Engineer: The target is a STAS/SEC14 domain-containing protein from Zhouia, and the binder is a 63-residue minibinder. These are the starting sequences.
Target: MNEKYKYYYDPNTRILYRAHYGNISIEDIFESWNLAIKNNLIPKDVNGFILDYRDANLNVNLADHKKIIAYFDTREDQFGGKKFAVLVDTPKNTVVPFVIEHTPKHYILKTFTTEEAAIDWMLNNEYP
Starting binder: NKLRRYNEYVQAFLEKAAELEPDFKGKAKLKDGKVKVKIKVKDPFILKIVKLHIREQYKKFMQ

Backbone model:
Amino acid sequence: MNEKYKYYYDPNTRILYRAHYGNISIEDIFESWNLAIKNNLIPKDVNGFILDYRDANLNVNLADHKKIIAYFDTREDQFGGKKFAVLVDTPKNTVVPFVIEHTPKHYILKTFTTEEAAIDWMLNNEYP
Amino acid sequence: NKLRRYNEYVQAFLEKAAELEPDFKGKAKLKDGKVKVKIKVKDPFILKIVKLHIREQYKKFMQ
Repeated sequence: MNEKYKYYYDPNTRILYRAHYGNISIEDIFESWNLAIKNNLIPKDVNGFILDYRDANLNVNLADHKKIIAYFDTREDQFGGKKFAVLVDTPKNTVVPFVIEHTPKHYILKTFTTEEAAIDWMLNNEYP
Repeated sequence: NKLRRYNEYVQAFLEKAAELEPDFKGKAKLKDGKVKVKIKVKDPFILKIVKLHIREQYKKFMQ
């Protein structure tokens, strides 16, 4: 069985990492996050998320960016106000995440080409 | 060489956008020491964001 997702939670930074592999559709996005919530893979004290698409192909329609935003916006208990760093290092994988980055929403998303830059951005916040 | 790599990046970005959005058309072409970009899309927000990305990438490639 091919694993499309790998999770790692760093309790020191409270960053939840998710690496992605293979072709990722909009249905994959919704189903995988539904399962993550159902299976309690998102710690209650999570600070933010690093979503790594560098080994994946993000295969969603551009118009679907609004559906992705709505999915996360309607789940404020898990995602409201959280930072999402999206790792993309090809032009093809950058299209949709970059549009999402600049679209109004109830969470914060930014694209990065390196994990180091993403971690720096994630940790550069003042504590609540 | 930097300009040629920038042109290739922008071409791939625009080609993917056109695959993902039916009314999106875009091309990049290296001519006379410049990369010329043409974009057509109905949604002015998408146009703005695509132009922003292209501008940001120019700065990164030409550093």
How does the starting design sit?

Analyst: All structures and outcomes here are computed, not measured: they are a prediction model's reasonable guesses, and whether any design really binds is unknown. In the predicted pose, two binder helices and the loop after the first one face the target. On helix 1, Y9, A12 and F13 rest against the target's P91, with F13 also reaching T94 and V95, and K16 lies along K92 and V95. In the loop, L20 covers N61, L62 and V95 and shares a backbone-to-backbone hydrogen bond with L62, while E21 also meets L62. On helix 2, F45 touches T103, I46 meets L62 and V99, and I49, L52, H53 and E56 gather around F98, with I49 and L52 extending to H102.

Engineer: The first step replaces an aromatic on helix 1: F13L. What happens?

Analyst: It scores far below the incumbent, so F13 stays. Phenylalanine touches P91, T94 and V95 of the target; with leucine, the model no longer places the interface confidently. Leucine is greasy too, so the likely loss is the flat aromatic ring.

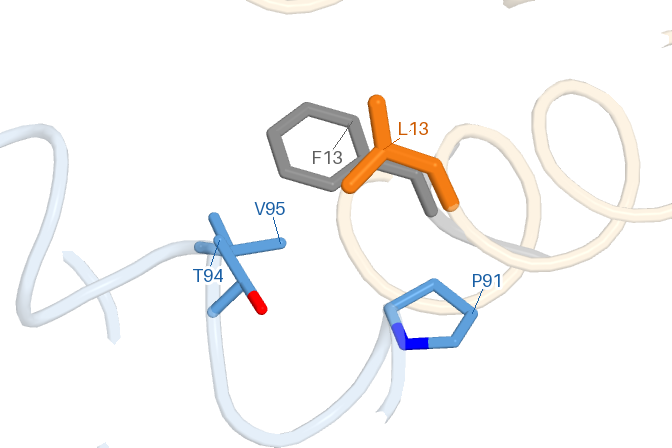
Close-up of F13L, with the old side chain in gray, the new one in orange and target residues P91, T94 and V95 in blue. These views use one predicted model apiece and draw its polar contacts as dashes; a bond that most other predictions lack is treated as absent in the text.

Engineer: Next is A12G, between Y9 and F13 on the same helix.

Analyst: This edit is predicted to be strongly deleterious, and the incumbent is unchanged. A12 lays its small methyl group on the target's P91. Glycine has no side chain to offer there, and it also tends to loosen helices, which may be why the predicted pose becomes uncertain.

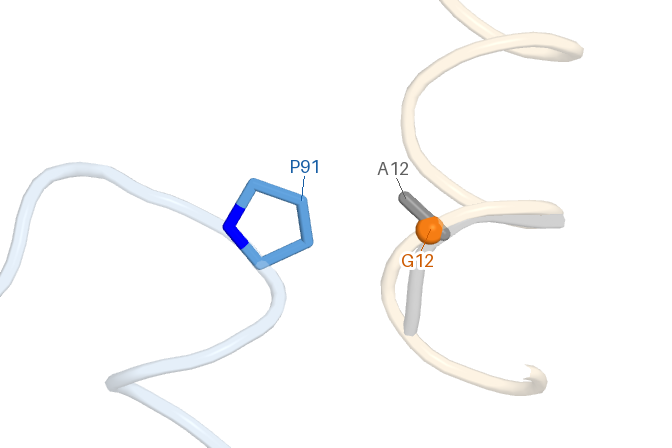
Close-up of A12G beside target residue P91.

Engineer: What about the opposite change at that position, A12R?

Analyst: It is predicted to weaken binding by a large margin, so alanine remains. The contact with P91 is again replaced by an unreliable pose. Arginine is long and charged, and probably too bulky and polar for a place where a methyl group sits against proline.

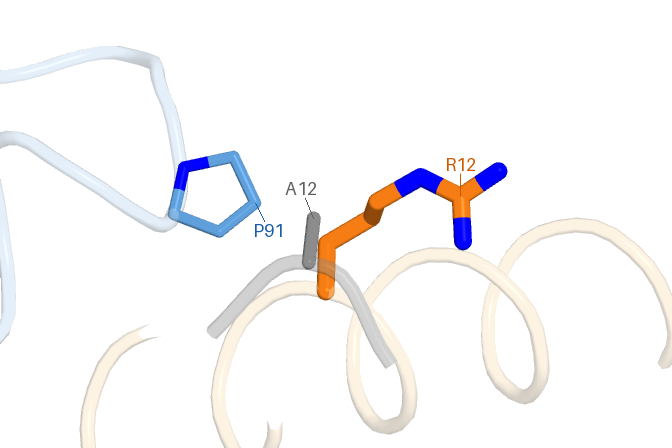
Close-up of A12R beside target residue P91.

Engineer: Now two edits together: A12M on helix 1 and I46L on helix 2.

Analyst: The pair scores below the incumbent and is dropped. Before the change, A12 meets the target's P91 and I46 meets L62 and V99; afterwards neither new side chain has a dependable position. Methionine is much larger than alanine, which may crowd P91, but this step can't say which edit does the harm.

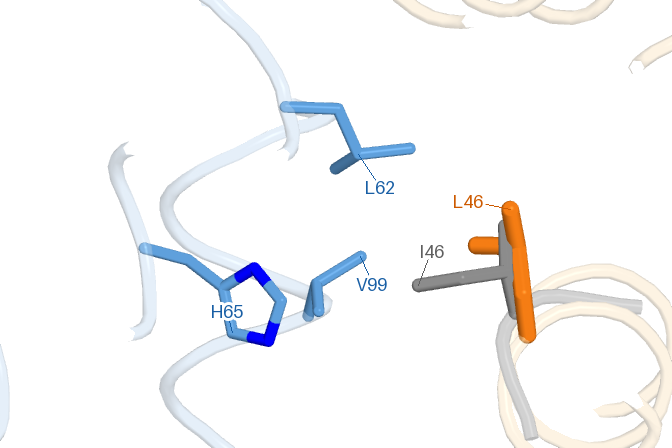
Close-up of I46L, from the step that also carries A12M, with target residues L62, H65 and V99.

Engineer: Y9 also leans on P91. How does Y9N fare?

Analyst: Y9N is predicted to be damaging, though less severely than F13L, and tyrosine is kept. The asparagine still touches the target's P91, so the contact survives in name. What it lacks is an aromatic ring, and a small polar side chain presumably makes a poorer partner for proline.

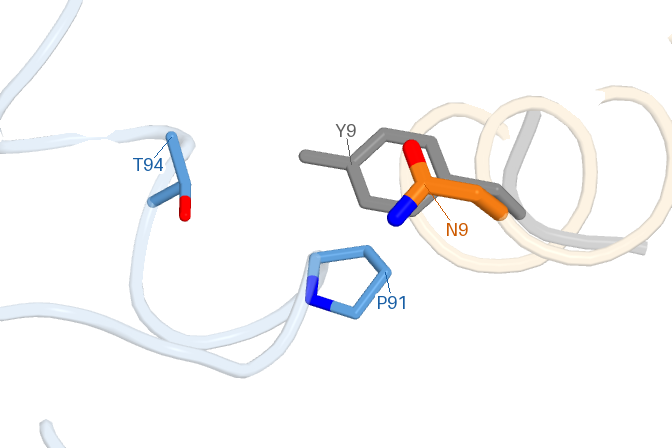
Close-up of Y9N with target residues P91 and T94.

Engineer: Over to helix 2, where H53 meets F98. The edit is H53V.

Analyst: Binding is predicted to weaken greatly, and the histidine stays. H53 rests on the target's F98, while the valine variant has no confidently predicted placement. Valine is hydrophobic, so greasiness alone doesn't seem to be enough; the loss of an aromatic ring next to F98 is a reasonable suspect.

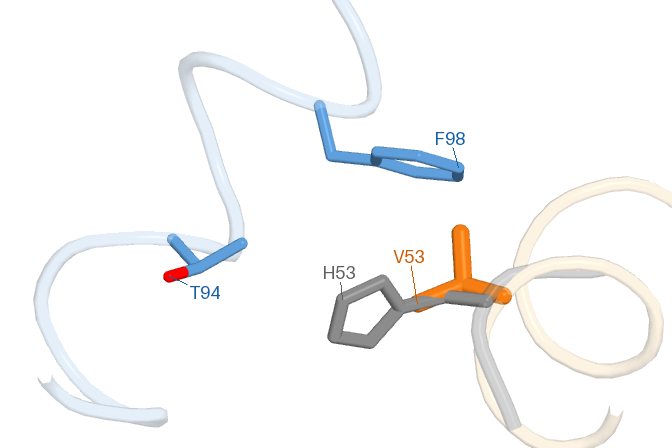
Close-up of H53V, laid onto the earlier design's pose, with target residues T94 and F98.

Engineer: E56 lies about one turn further on and touches F98 as well. What does E56K do?

Analyst: It scores far below the incumbent and isn't carried forward. E56 lies against the target's F98, and with lysine the pose can't be trusted. The edit reverses the charge, but F98 is uncharged, so the listed contacts don't explain why the predicted drop is so large.

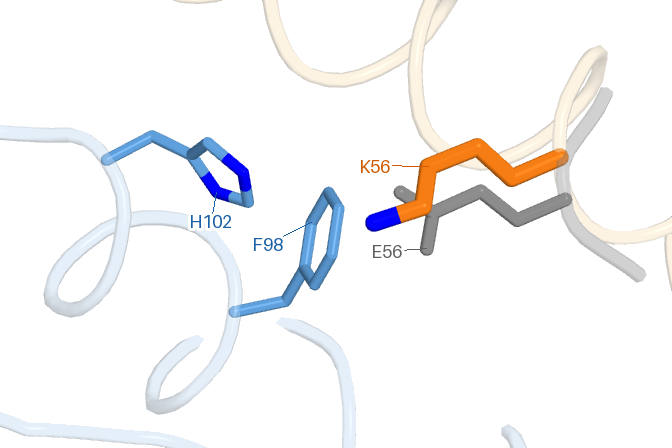
Close-up of E56K with target residues F98 and H102.

Engineer: Another pair: L20F in the loop and H53L on helix 2.

Analyst: Together they are predicted to be highly deleterious, and neither is kept. L20 covers the target's N61, L62 and V95 and has its backbone hydrogen bond to L62; H53 covers F98. Neither replacement gets a reliable pose. Phenylalanine may be too bulky for the loop, but H53L changes a position where valine already fails, so the blame can't be divided.

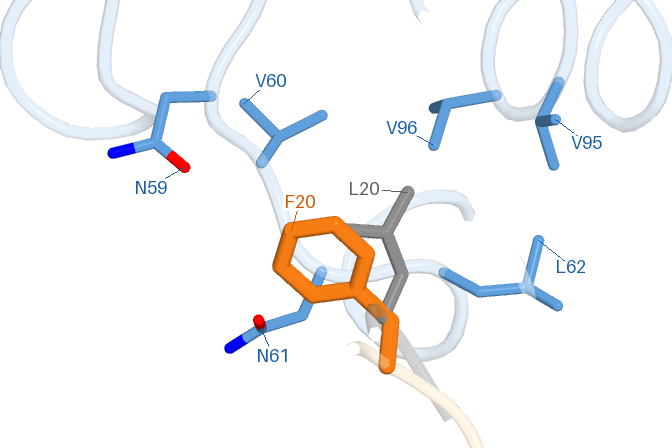
Close-up of L20F, from the step that also carries H53L, with target residues N59, V60, N61, L62, V95 and V96.

Engineer: The next pair swaps ring and non-ring residues: F13S on helix 1 and L52F on helix 2.

Analyst: The combination scores far below the incumbent, which stands. F13 loses its contacts with the target's P91, T94 and V95, and L52 its contacts with F98 and H102, with no confident arrangement in their place. Serine is small and polar, probably a poor substitute for a ring on a hydrophobic patch. The effect of L52F on its own remains unknown.

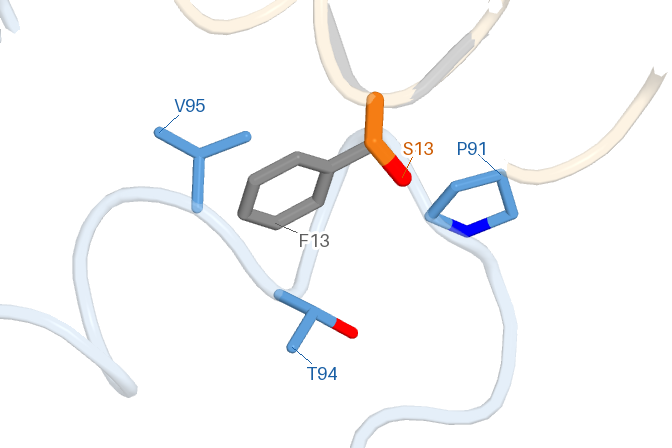
Close-up of F13S, from the step that also carries L52F, laid onto the earlier design's pose, with target residues P91, T94 and V95.

Engineer: V50 is on helix 2 but has no steady contact with the target. What does V50I do?

Analyst: It is predicted to be highly advantageous, and it becomes part of the incumbent. Isoleucine doesn't gain a steady target contact either, so the interface offers no explanation. The extra bulk might help the binder hold its own shape, but that is only a guess.

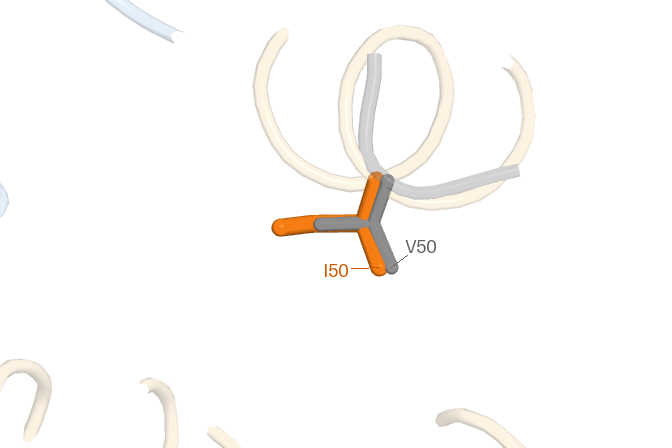
Close-up of V50I, where no target residue is close enough to be drawn.

Engineer: With I50 in place, I46L returns, this time with K60M near the end of helix 2.

Analyst: The pair is predicted to be strongly damaging, so I46 and K60 stay. In this incumbent I46 meets only L62 of the target, and leucine keeps that contact. K60 merely grazes T113, and methionine loses even that. Such small changes don't account for so large a drop, and the two edits can't be separated.

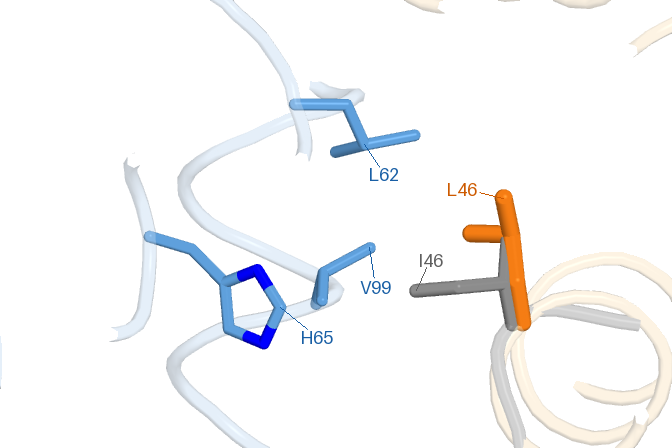
Close-up of I46L, from the step that also carries K60M, with target residues L62, H65 and V99.

Engineer: Two lysines now go in at the start of helix 2: P44K and F45K.

Analyst: The double edit scores above the incumbent and replaces it. Position 44 has no steady target contact before or after. At 45, phenylalanine's contact with the target's T103 gives way to a hydrogen bond between lysine and H65. That polar link may suit this edge better than a ring, although K45 also sits near the target's K66, a like charge that should count against it. How much each lysine contributes is unresolved.

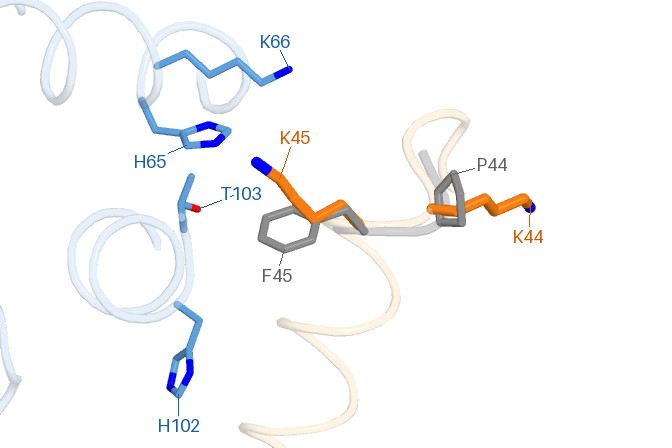
Close-up of P44K and F45K with target residues H65, K66, H102 and T103.

Engineer: Does Y9N look any different on this new background?

Analyst: No, it is again predicted to weaken binding, and Y9 remains. As before, both tyrosine and asparagine touch the target's P91. The repeat supports the earlier inference that touching the proline isn't sufficient and that the aromatic ring matters.

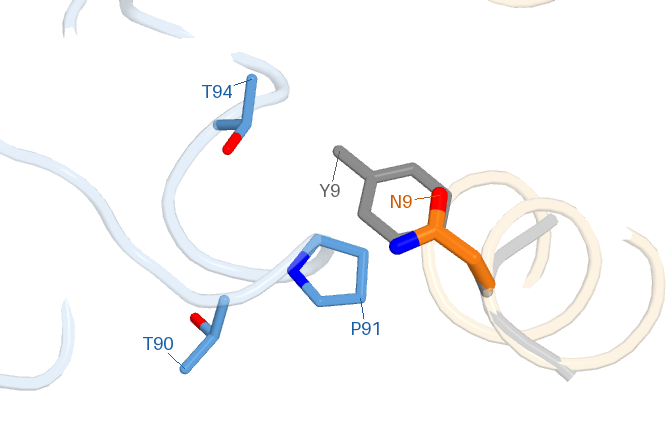
Close-up of Y9N on the newer background, with target residues T90, P91 and T94.

Engineer: Then a greasy option at the same place, paired with a loop change: Y9I and L20M.

Analyst: This pair scores far below the incumbent and goes no further. Y9 starts on the target's P91, and L20 starts with its backbone hydrogen bond to L62; the model is unsure where either replacement lies. Isoleucine is hydrophobic but has no ring, which fits the pattern at position 9, yet L20M could be responsible as well.

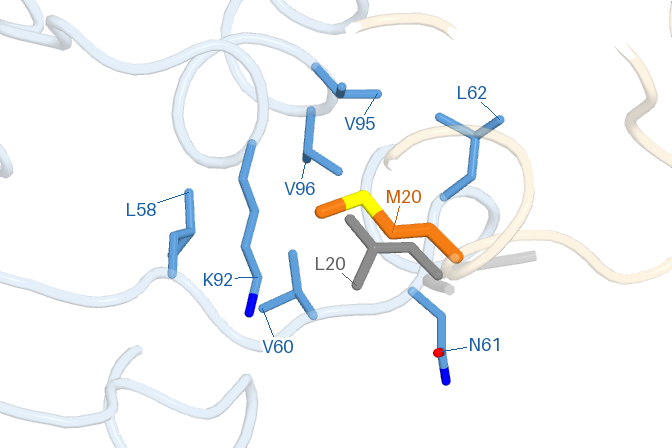
Close-up of L20M, from the step that also carries Y9I, with target residues L58, V60, N61, L62, K92, V95 and V96.

Engineer: What if the loop side chain is removed altogether, with L20G?

Analyst: It is predicted to be beneficial, and glycine joins the incumbent. The backbone hydrogen bond between L20 and the target's L62 disappears, and G20 only skims N61. Its neighbours change partners: the K16 side chain trades hydrogen bonds with N57 and N59 for one to the backbone of V60, and the E21 side chain gains hydrogen bonds to the backbone of L62 and A63. I46 lets go of L62. Glycine is small and flexible, which may give the loop room for this exchange.

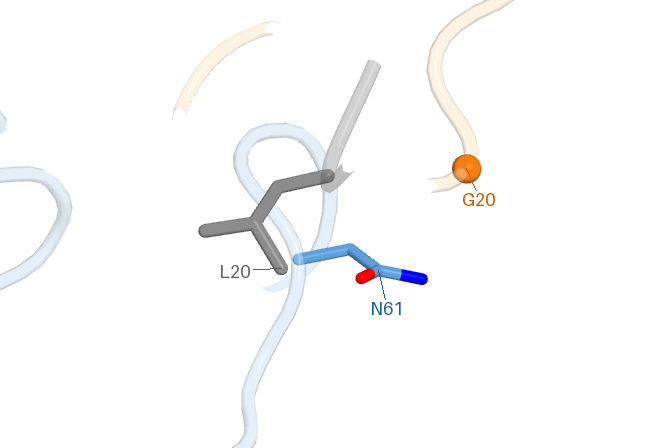
Close-up of L20G, with the old binder laid onto the new pose, and target residue N61.

Engineer: On that background, two edits on helix 1: Y9I and A17R.

Analyst: They are predicted to be severely deleterious together, and the incumbent holds. Y9 rests on the target's P91, and A17 only brushes L62 and V95; after the edits, neither position is modelled with confidence. Isoleucine again lacks the ring, while arginine brings bulk and charge close to two hydrophobic residues. Either could be at fault.

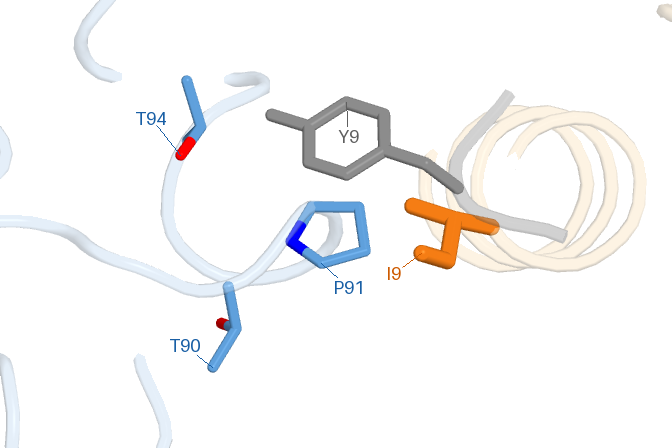
Close-up of Y9I, from the step that also carries A17R, laid onto the earlier design's pose, with target residues T90, P91 and T94.

Engineer: Which design stands at the end?

Analyst: The one carrying V50I, P44K, F45K and L20G, which scores far above the starting design.
Final binder: NKLRRYNEYVQAFLEKAAEGEPDFKGKAKLKDGKVKVKIKVKDKKILKIIKLHIREQYKKFMQ

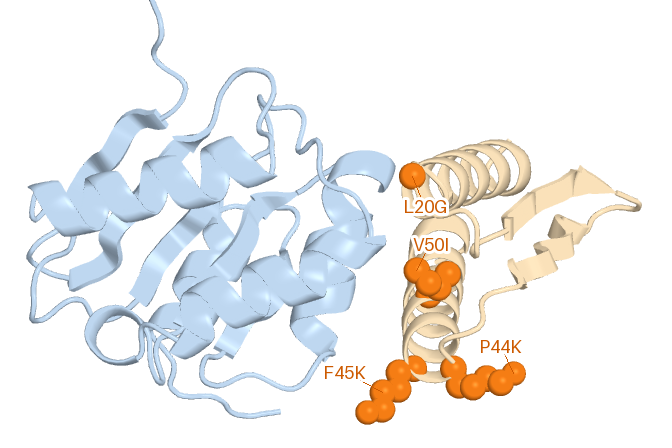
The whole final complex, with the target in pale blue, the binder in pale orange and the side chains that differ from the start as orange spheres.

Engineer: So what does this target want from a binder?

Analyst: The predictions favor an aromatic, hydrophobic face on helix 1 against the target's P91, T94 and V95. F13 should keep its ring, since leucine alone fares badly. Y9 should probably keep its ring too: asparagine falls short twice, and isoleucine does poorly in both pairs that include it. Between them, position 12 favors alanine, as both glycine and arginine do much worse.

In the loop, glycine at 20 is the favored choice, while phenylalanine and methionine appear only in pairs that lose ground. Nearby, K16 and E21 reach the target's backbone around V60, L62 and A63; neither has been varied, so they are best left alone.

On helix 2, I49, L52 and H53 cover F98, with I49 and L52 also reaching H102. H53 is better not exchanged for valine, and E56 not for lysine, though the second result lacks a clear cause. I46 is safest as isoleucine, with the caution that leucine is tried only in company. Lysines at 44 and 45 are favored as a pair, and isoleucine at 50 is favored without touching the target, a reminder that contacts alone don't explain every predicted gain.